How do you grip a protein surface where greasy rings sit right beside charged and polar groups? This site on peptide methionine sulfoxide reductase MsrA from Betaproteobacteria, an enzyme that repairs oxidized methionine, mixes tryptophan and tyrosines with aspartates, arginine and amides. A binder has to cover the rings while offering partners to any polar groups it takes away from water.

The target sequence is: MVETTFLAGGCFWCLEAVFQRVRGVSRVQSGYMGGELAQPSYEKICSGRTGHAEVVCVHFDPAQVSFESLLEIFFAIHDPTTLNRQGHDIGSQYRSAVFAVGSQQLEQAQAFLQRLGQSGHYKDPIVTQLQLVTEAEFTGQAGITSKTFWPAEADHDNYFDRNPYQGYCMAVVRPKVEKAASLFADRLA

The starting binder, a 124-residue nanobody, is: QVQLVESGGGLVQAGDSLTLSCAASGRTSSIFEMGWFRQHPGKEREFVASIVLRNDVTYYADSVKGRFTISRDDVKNMVYLQMNSLKPEDTAVYYCAAFVIRGRGYSGERNAYWGQGTQVTVSS

Modelled complex:
Amino acid sequence: MVETTFLAGGCFWCLEAVFQRVRGVSRVQSGYMGGELAQPSYEKICSGRTGHAEVVCVHFDPAQVSFESLLEIFFAIHDPTTLNRQGHDIGSQYRSAVFAVGSQQLEQAQAFLQRLGQSGHYKDPIVTQLQLVTEAEFTGQAGITSKTFWPAEADHDNYFDRNPYQGYCMAVVRPKVEKAASLFADRLA
Amino acid sequence: QVQLVESGGGLVQAGDSLTLSCAASGRTSSIFEMGWFRQHPGKEREFVASIVLRNDVTYYADSVKGRFTISRDDVKNMVYLQMNSLKPEDTAVYYCAAFVIRGRGYSGERNAYWGQGTQVTVSS
Repeated sequence: MVETTFLAGGCFWCLEAVFQRVRGVSRVQSGYMGGELAQPSYEKICSGRTGHAEVVCVHFDPAQVSFESLLEIFFAIHDPTTLNRQGHDIGSQYRSAVFAVGSQQLEQAQAFLQRLGQSGHYKDPIVTQLQLVTEAEFTGQAGITSKTFWPAEADHDNYFDRNPYQGYCMAVVRPKVEKAASLFADRLA
Repeated sequence: QVQLVESGGGLVQAGDSLTLSCAASGRTSSIFEMGWFRQHPGKEREFVASIVLRNDVTYYADSVKGRFTISRDDVKNMVYLQMNSLKPEDTAVYYCAAFVIRGRGYSGERNAYWGQGTQVTVSS
């Protein structure tokens, strides 16, 4: 059975590249979530004024990869302590957030963040936002709200794989892919 | 949709400096990142330096860090590569590149545009 979750932690090219390589993940779709603007364009998102985060929608088989395992990877590849920023990418669109699909994912994420905050690994407080969403909400069946997921433009599909030598991809995306490969080799496809 | 013209190449001696320029025209509002690549004889193009236009963050290949500086003038749609302490190994054709992000309805088009190149030759 396939589950869905939404992860935001900086540029979605990074998250897409990492999570596409995880065993048990069948699909990764870049998009926008968390703001009120319907049908947002990348240009509008880049203003930082829409309330949307850049997210990836991750489809996974919980028999092959647990939600907790996805969170381990997620928190290893981004800085969850920088409010409305990821590295040099400044703006609320680059914020750390988890849109948990259903109460079980929310409870697991809450517990994970509690343990992570108590671990002593970070100099600054964890600022990751947690949001509960349902399928009816993220698909828009329950109406268009800030919990609705909007797919990104096709220009963004498989961006790292199509542009591995672009400067941003070599400097920002590739190190995260390499970090995931180093730390989680037994979980990659 | 985007045209790039390089200038500033030439023949110099090791240790000299050069500045390359790249003028962008056309639909420049869609450009996310501009940069420089170089191609040595018989080899594939390799990355040299780039600048992300939204926030002016720069990236450099290890072989040029500390010697080359990329900058831009957004009013003139110009990108510059200041090359200092040039070595014979820097001899190559230098290409300006632009990486574009378009909106919906542009799927299937390539996102990279290239200039014709400018020769830099560094004699020992």

Nothing here is measured: every structure and outcome is a computed prediction. Residues are numbered sequentially along each chain, without an antibody numbering scheme.

All of the binder's variable loops reach the site. In CDR1, Phe32 and Glu33 lie near the target's Tyr168. CDR2 runs past the target's His88, and CDR3 follows the target from Asp155 to Gln166. A script picks the swaps, applying each set to the best design so far.

In trial 1, the R104G variant is predicted to bind the target far worse. Arg104 in CDR3 only grazes the target's Pro151, Ala152 and Glu153, yet with glycine there the binder has no reliable placement. Such faint contacts do not explain so large a loss. The starting design stays.

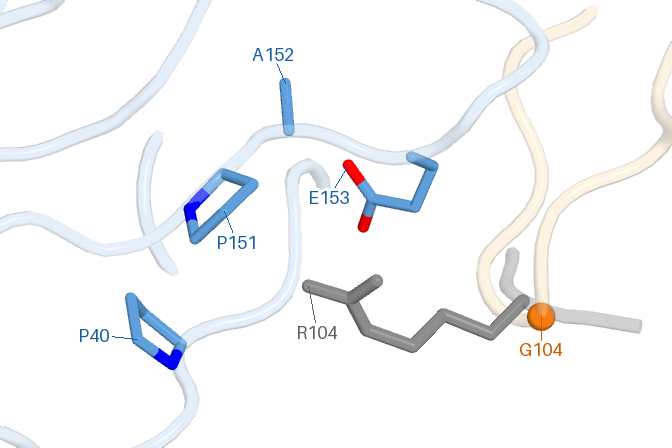
R104G near the target's Pro151, Ala152 and Glu153, with the old side chain in gray, the new residue in orange and target residues in blue. Each close-up shows one of several predicted models, with close polar atoms joined by dashes; the text follows the consensus of the predictions, so the two can differ.

In trial 2, the F32S/Y59F/R102K variant loses much of its predicted affinity and is dropped. Beforehand, the binder's Phe32 rests against the target's Trp13 and Tyr168, while Tyr59 in CDR2 covers the target's Gly167, Tyr168, Ala171 and Val172. Arg102 in CDR3 hydrogen-bonds through its backbone to the target's Asp155. The variant's position is uncertain. Losing the ring at 32 is a plausible cost, but the swaps cannot be separated.

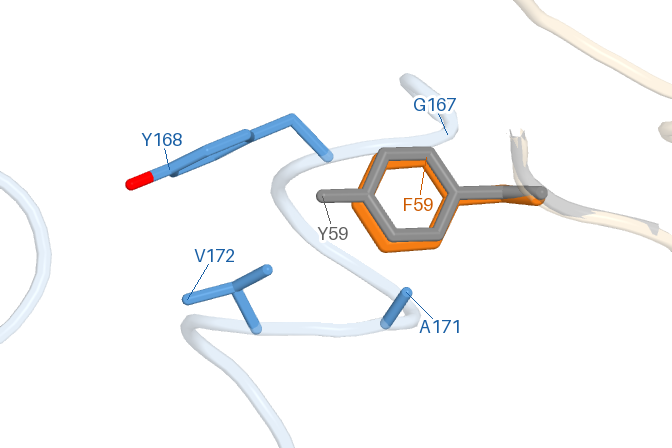
Y59F, with the variant laid onto the earlier pose beside the target's Gly167, Tyr168, Ala171 and Val172.

Trial 3 makes F32L/F99S, and modeling suggests that the binder loses a great deal of affinity, so neither swap is kept. Both remove binder rings: Phe32 from the target's Trp13 and Tyr168, and CDR3's Phe99 from the target's Gln166. No convincing complex emerges, perhaps because leucine and serine cannot supply the same broad, flat faces.

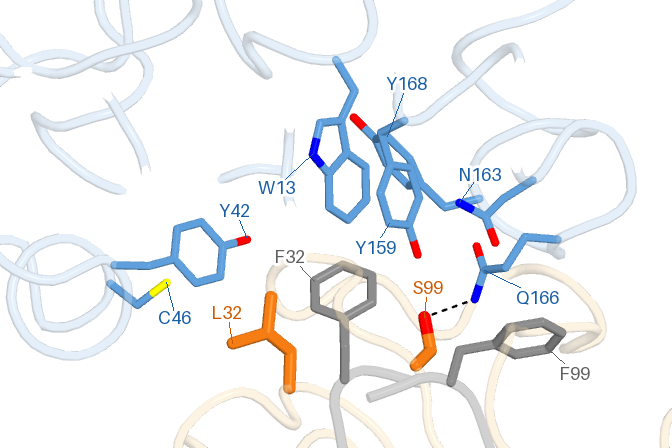
F32L/F99S among target residues including Trp13, Gln166 and Tyr168.

Trial 4 brings a binder carrying I101V/Y106T/R110S, which is predicted to outperform the best design so far. All three swaps are in CDR3. Ile101 nestles against the target's Trp13, Tyr42, His156 and Tyr159, and valine, smaller but still branched and hydrophobic, keeps all but Tyr159. Tyr106 brushes the target's Asp155, whereas threonine brushes Ala154. Arg110 has no steady partner, while serine just reaches the target's Arg162 and Asn163. Removing a positive charge near Arg162 might help, though no swap can claim the credit alone. All are carried forward.

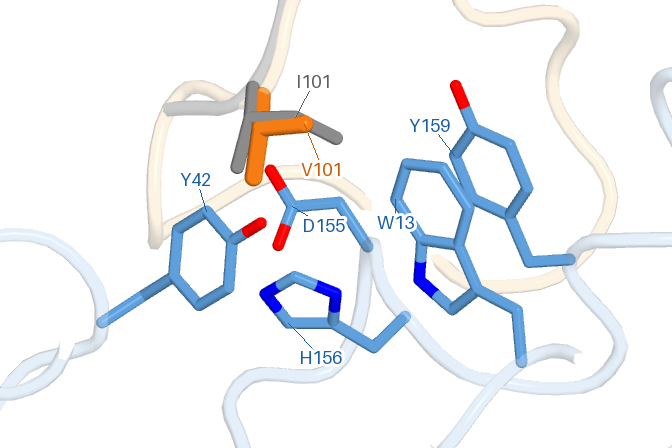
I101V surrounded by the target's Trp13, Tyr42, His156 and Tyr159.

With L53R/R104G included in trial 5, the binder is expected to outbind the best design so far. Position 53 in CDR2 makes no lasting contact as leucine or arginine. The binder's Arg104 skims the target's Asp155, and glycine skims Glu153 and Asp155. These contacts leave the gain unexplained, but both swaps stay. R104G alone fares badly in the starting design, so its effect seems to depend on the surrounding sequence.

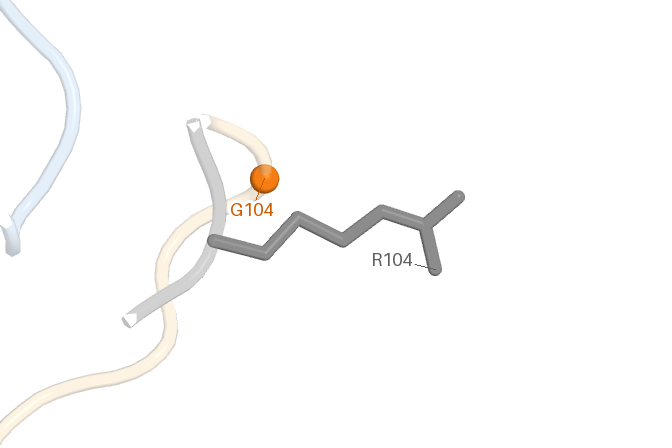
R104G, with no target residue close enough to be drawn.

In trial 6, the Y59K/N111L variant binds far worse in the model and is discarded. The binder's Tyr59 lies over the target's Gly167, Tyr168 and Ala171. Asn111 in CDR3 leans on the target's Tyr159 and hydrogen-bonds to Arg162 and Asn163. The variant cannot be placed with confidence, and either swap could be responsible: lysine brings charge to a largely nonpolar patch, and leucine's side chain cannot hydrogen-bond.

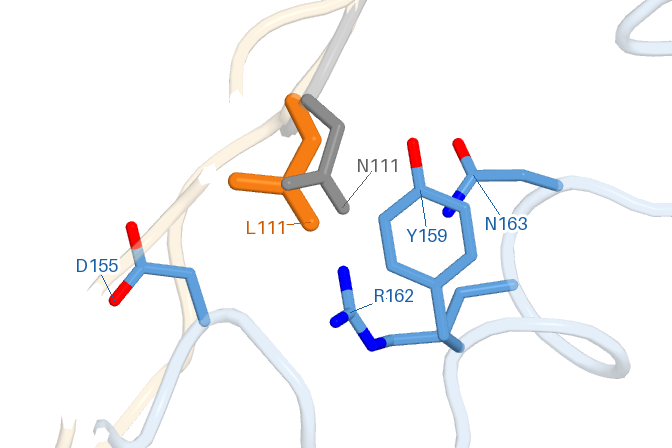
N111L, laid onto the earlier pose near the target's Tyr159, Arg162 and Asn163.

In trial 7, the R102G variant gains predicted affinity and becomes the best design so far. This CDR3 position bonds to the target's Asp155 through its backbone, so the bond survives the loss of the side chain. The binder's Asn111 also gains a hydrogen bond to the backbone of Asp155. Glycine may let the loop settle more comfortably against the target.

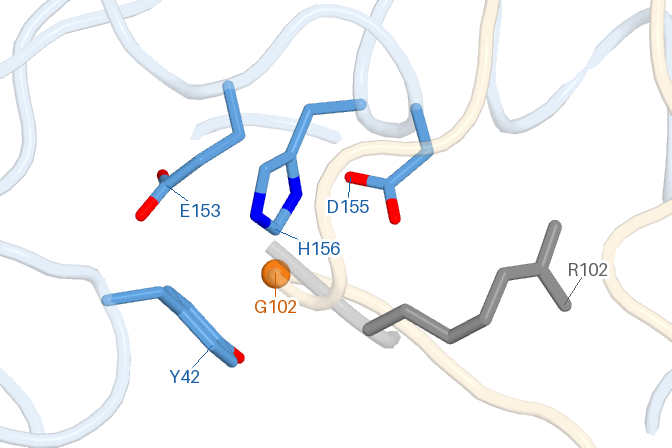
R102G beside the target's Tyr42, Glu153, Asp155 and His156.

For S107L/N111F in trial 8, modeling suggests a steep loss of affinity, and the pair is left behind. In CDR3, Ser107 touches the target's Asp157 and uses its backbone to bond to Arg162, while Asn111 bonds to the target's Asp155, Arg162 and Asn163. The variant finds no dependable pose. Bulky hydrophobic groups probably suit this polar corner poorly.

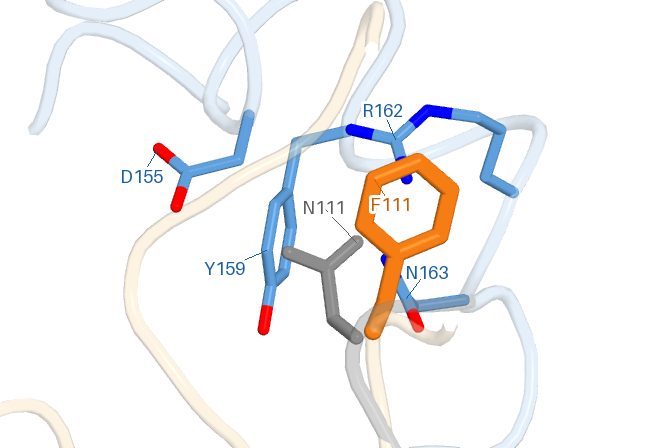
N111F, laid onto the earlier pose among the target's Asp155, Tyr159, Arg162 and Asn163.

Trial 9 is a binder carrying E33M, which falls far short of the best design so far in predicted binding. Glu33 in CDR1 lies along the target's Gln166, Gly167 and Tyr168, hydrogen-bonding to Gln166 and the backbone of Tyr168. With methionine, the binder adopts a different pose, putting Met33 against the target's Pro175 and Glu178. The carboxylate's bonds likely help set the binder's orientation, and Glu33 stays.

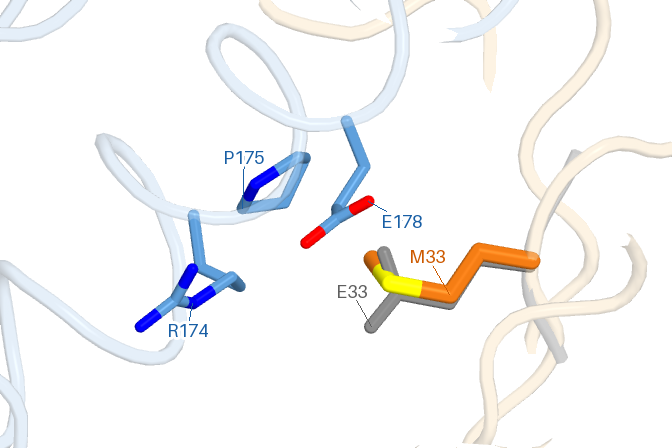
E33M, with the old binder laid onto the new pose near the target's Arg174, Pro175 and Glu178.

As long as it includes trial 10's S50Q/Y59W, the binder is expected to trail the best design so far by a wide margin. In CDR2, Gln50 presses on the target's Gly167, which serine hardly reaches. Trp59 keeps the target's Gly167 and Ala171 but gives up Tyr168. The binder's framework Phe47 loses Gly167, although its Asn55 gains a hydrogen bond to the target's Asp89. The larger side chains may disturb a close fit, and neither is kept.

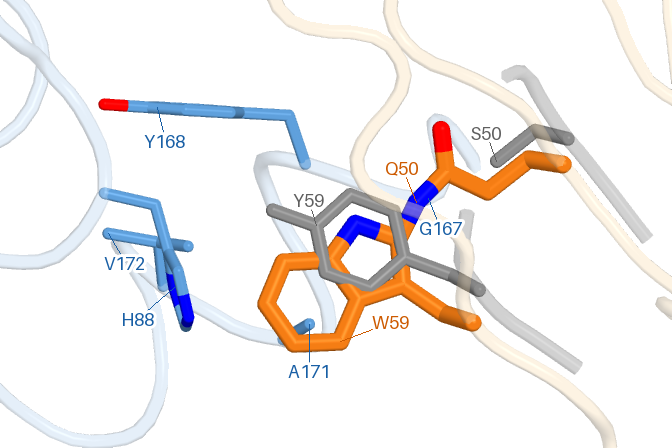
S50Q/Y59W near target residues including Gly167, Tyr168 and Ala171.

In trial 11, the F32L/R54E/G102A variant is computed to bind far worse and is set aside. The binder loses its ring against the target's Trp13 and Tyr168, reverses the charge of a CDR2 residue touching the target's Tyr94, and adds a methyl group where its backbone meets the target's Asp155. With several swaps and no trustworthy pose, the cause remains open.

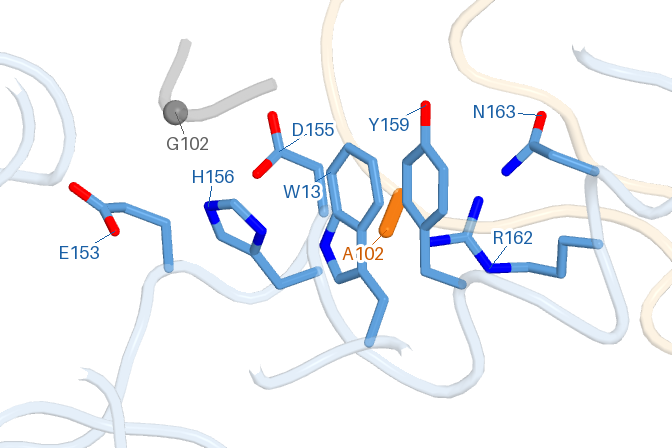
G102A, laid onto the earlier pose near target residues including Glu153, Asp155 and His156.

In trial 12, the N55Q/N111W variant suffers a large drop in predicted affinity and is not retained. Asn55 in CDR2 hydrogen-bonds to the backbone of the target's His88, and the longer glutamine may overshoot. Tryptophan at binder position 111 replaces the compact amide beside the target's Asp155, Arg162 and Asn163. The resulting complex is too uncertain to reveal new contacts.

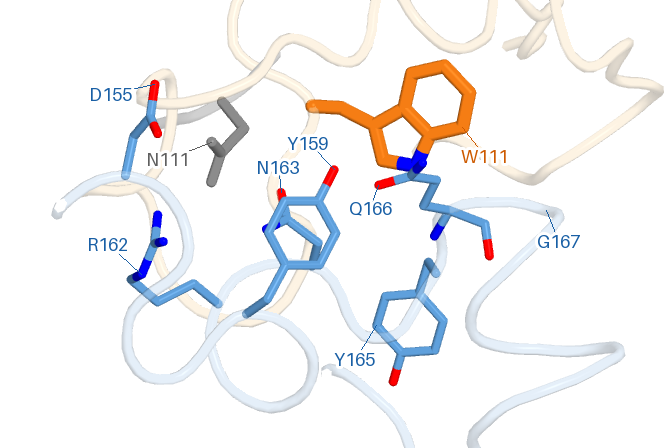
N111W, laid onto the earlier pose among target residues including Tyr159, Arg162 and Asn163.

Upon S29R/N111E in trial 13, modeling suggests that affinity falls sharply, so both swaps are dropped. Ser29 in CDR1 has only a glancing contact with the target's Glu43, making the well-connected binder residue Asn111 the likelier suspect. Glutamate might look attractive beside the target's Arg162, but its charged side chain cannot donate a hydrogen bond as asparagine's can. No clear binding mode emerges to test that idea.

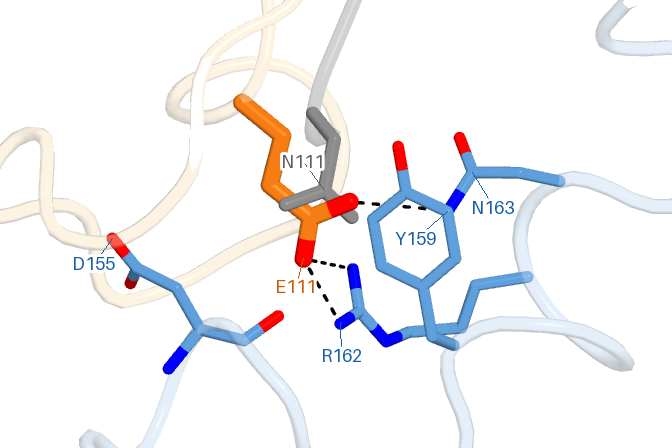
N111E beside the target's Asp155, Tyr159, Arg162 and Asn163.

In trial 14, the binder carries V101K and is predicted to perform far below the best design so far. Val101 in CDR3 by now contacts the target's Trp13, Tyr42, His156 and Tyr159, whereas the lysine variant has no settled placement. Burying a long, charged side chain in this aromatic pocket is probably costly. Valine stays.

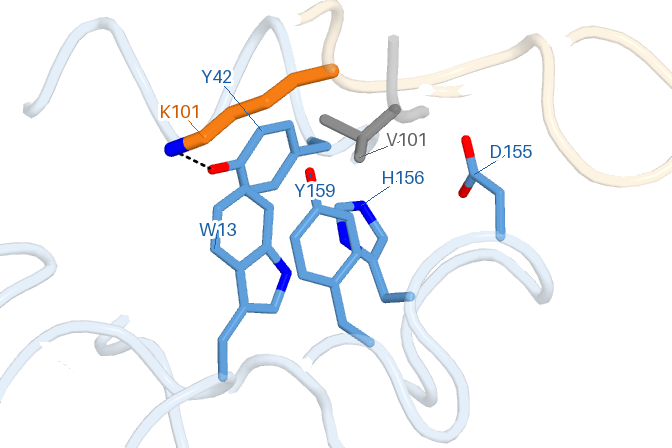
V101K among the target's Trp13, Tyr42, His156 and Tyr159.

With N111Y in trial 15, the binder is expected to lag far behind the best design so far, and the swap is rejected. Tyrosine hydrogen-bonds to the backbone of the target's Ala154 and rests against Asp155 and Arg162. However, asparagine's bonds to the target's Asp155, Arg162 and Asn163 disappear, along with its Tyr159 contact. The new interactions apparently cannot make up for that network.

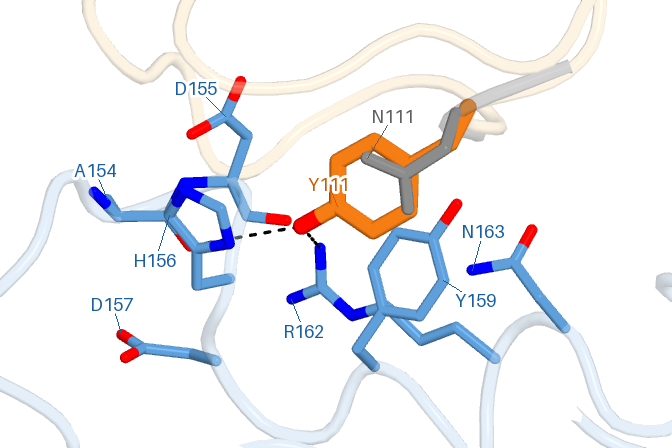
N111Y near target residues including Ala154, Asp155, Arg162 and Asn163.

The best design overall comes from trial 7. It carries L53R/I101V/R102G/R104G/Y106T/R110S and is predicted to bind far better than the start, with a confidently modeled interface.

Its sequence is: QVQLVESGGGLVQAGDSLTLSCAASGRTSSIFEMGWFRQHPGKEREFVASIVRRNDVTYYADSVKGRFTISRDDVKNMVYLQMNSLKPEDTAVYYCAAFVVGGGGTSGESNAYWGQGTQVTVSS

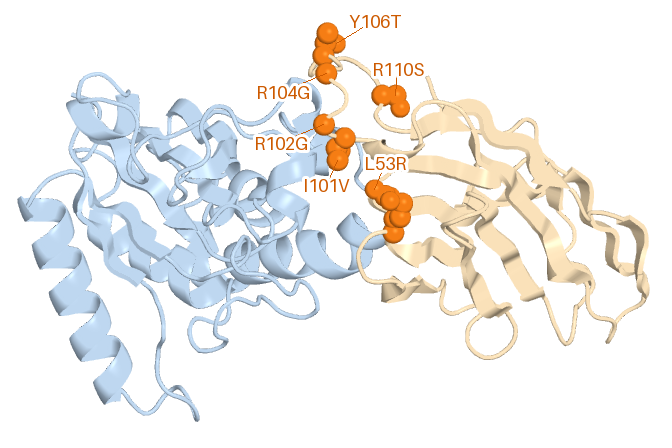
The final complex, with the target in pale blue, the binder in pale orange and the side chains that differ from the start as orange spheres.

So what does this target want? On its aromatic and nonpolar patches, the predictions favor closely fitted hydrophobic groups: the binder's compact Val101 among the target's Trp13, Tyr42, His156 and Tyr159, and binder rings at Phe32, Phe47, Tyr59 and Phe99. The case for those rings is softer, since none is swapped alone.

On the polar patches, they favor the binder's Glu33 facing the target's Gln166 and Tyr168 backbone, and its small amide Asn111 linking the target's Asp155, Arg162 and Asn163. Glycine is preferred over arginine at binder position 102, where the backbone makes the contact, and smaller side chains along the edge of CDR3 accompany the other gains, though context matters. The predictions argue against lysine at 101, methionine at 33, added bulk at 50 and 59 together, and trading the hydrogen bonds of Asn111 for a large ring.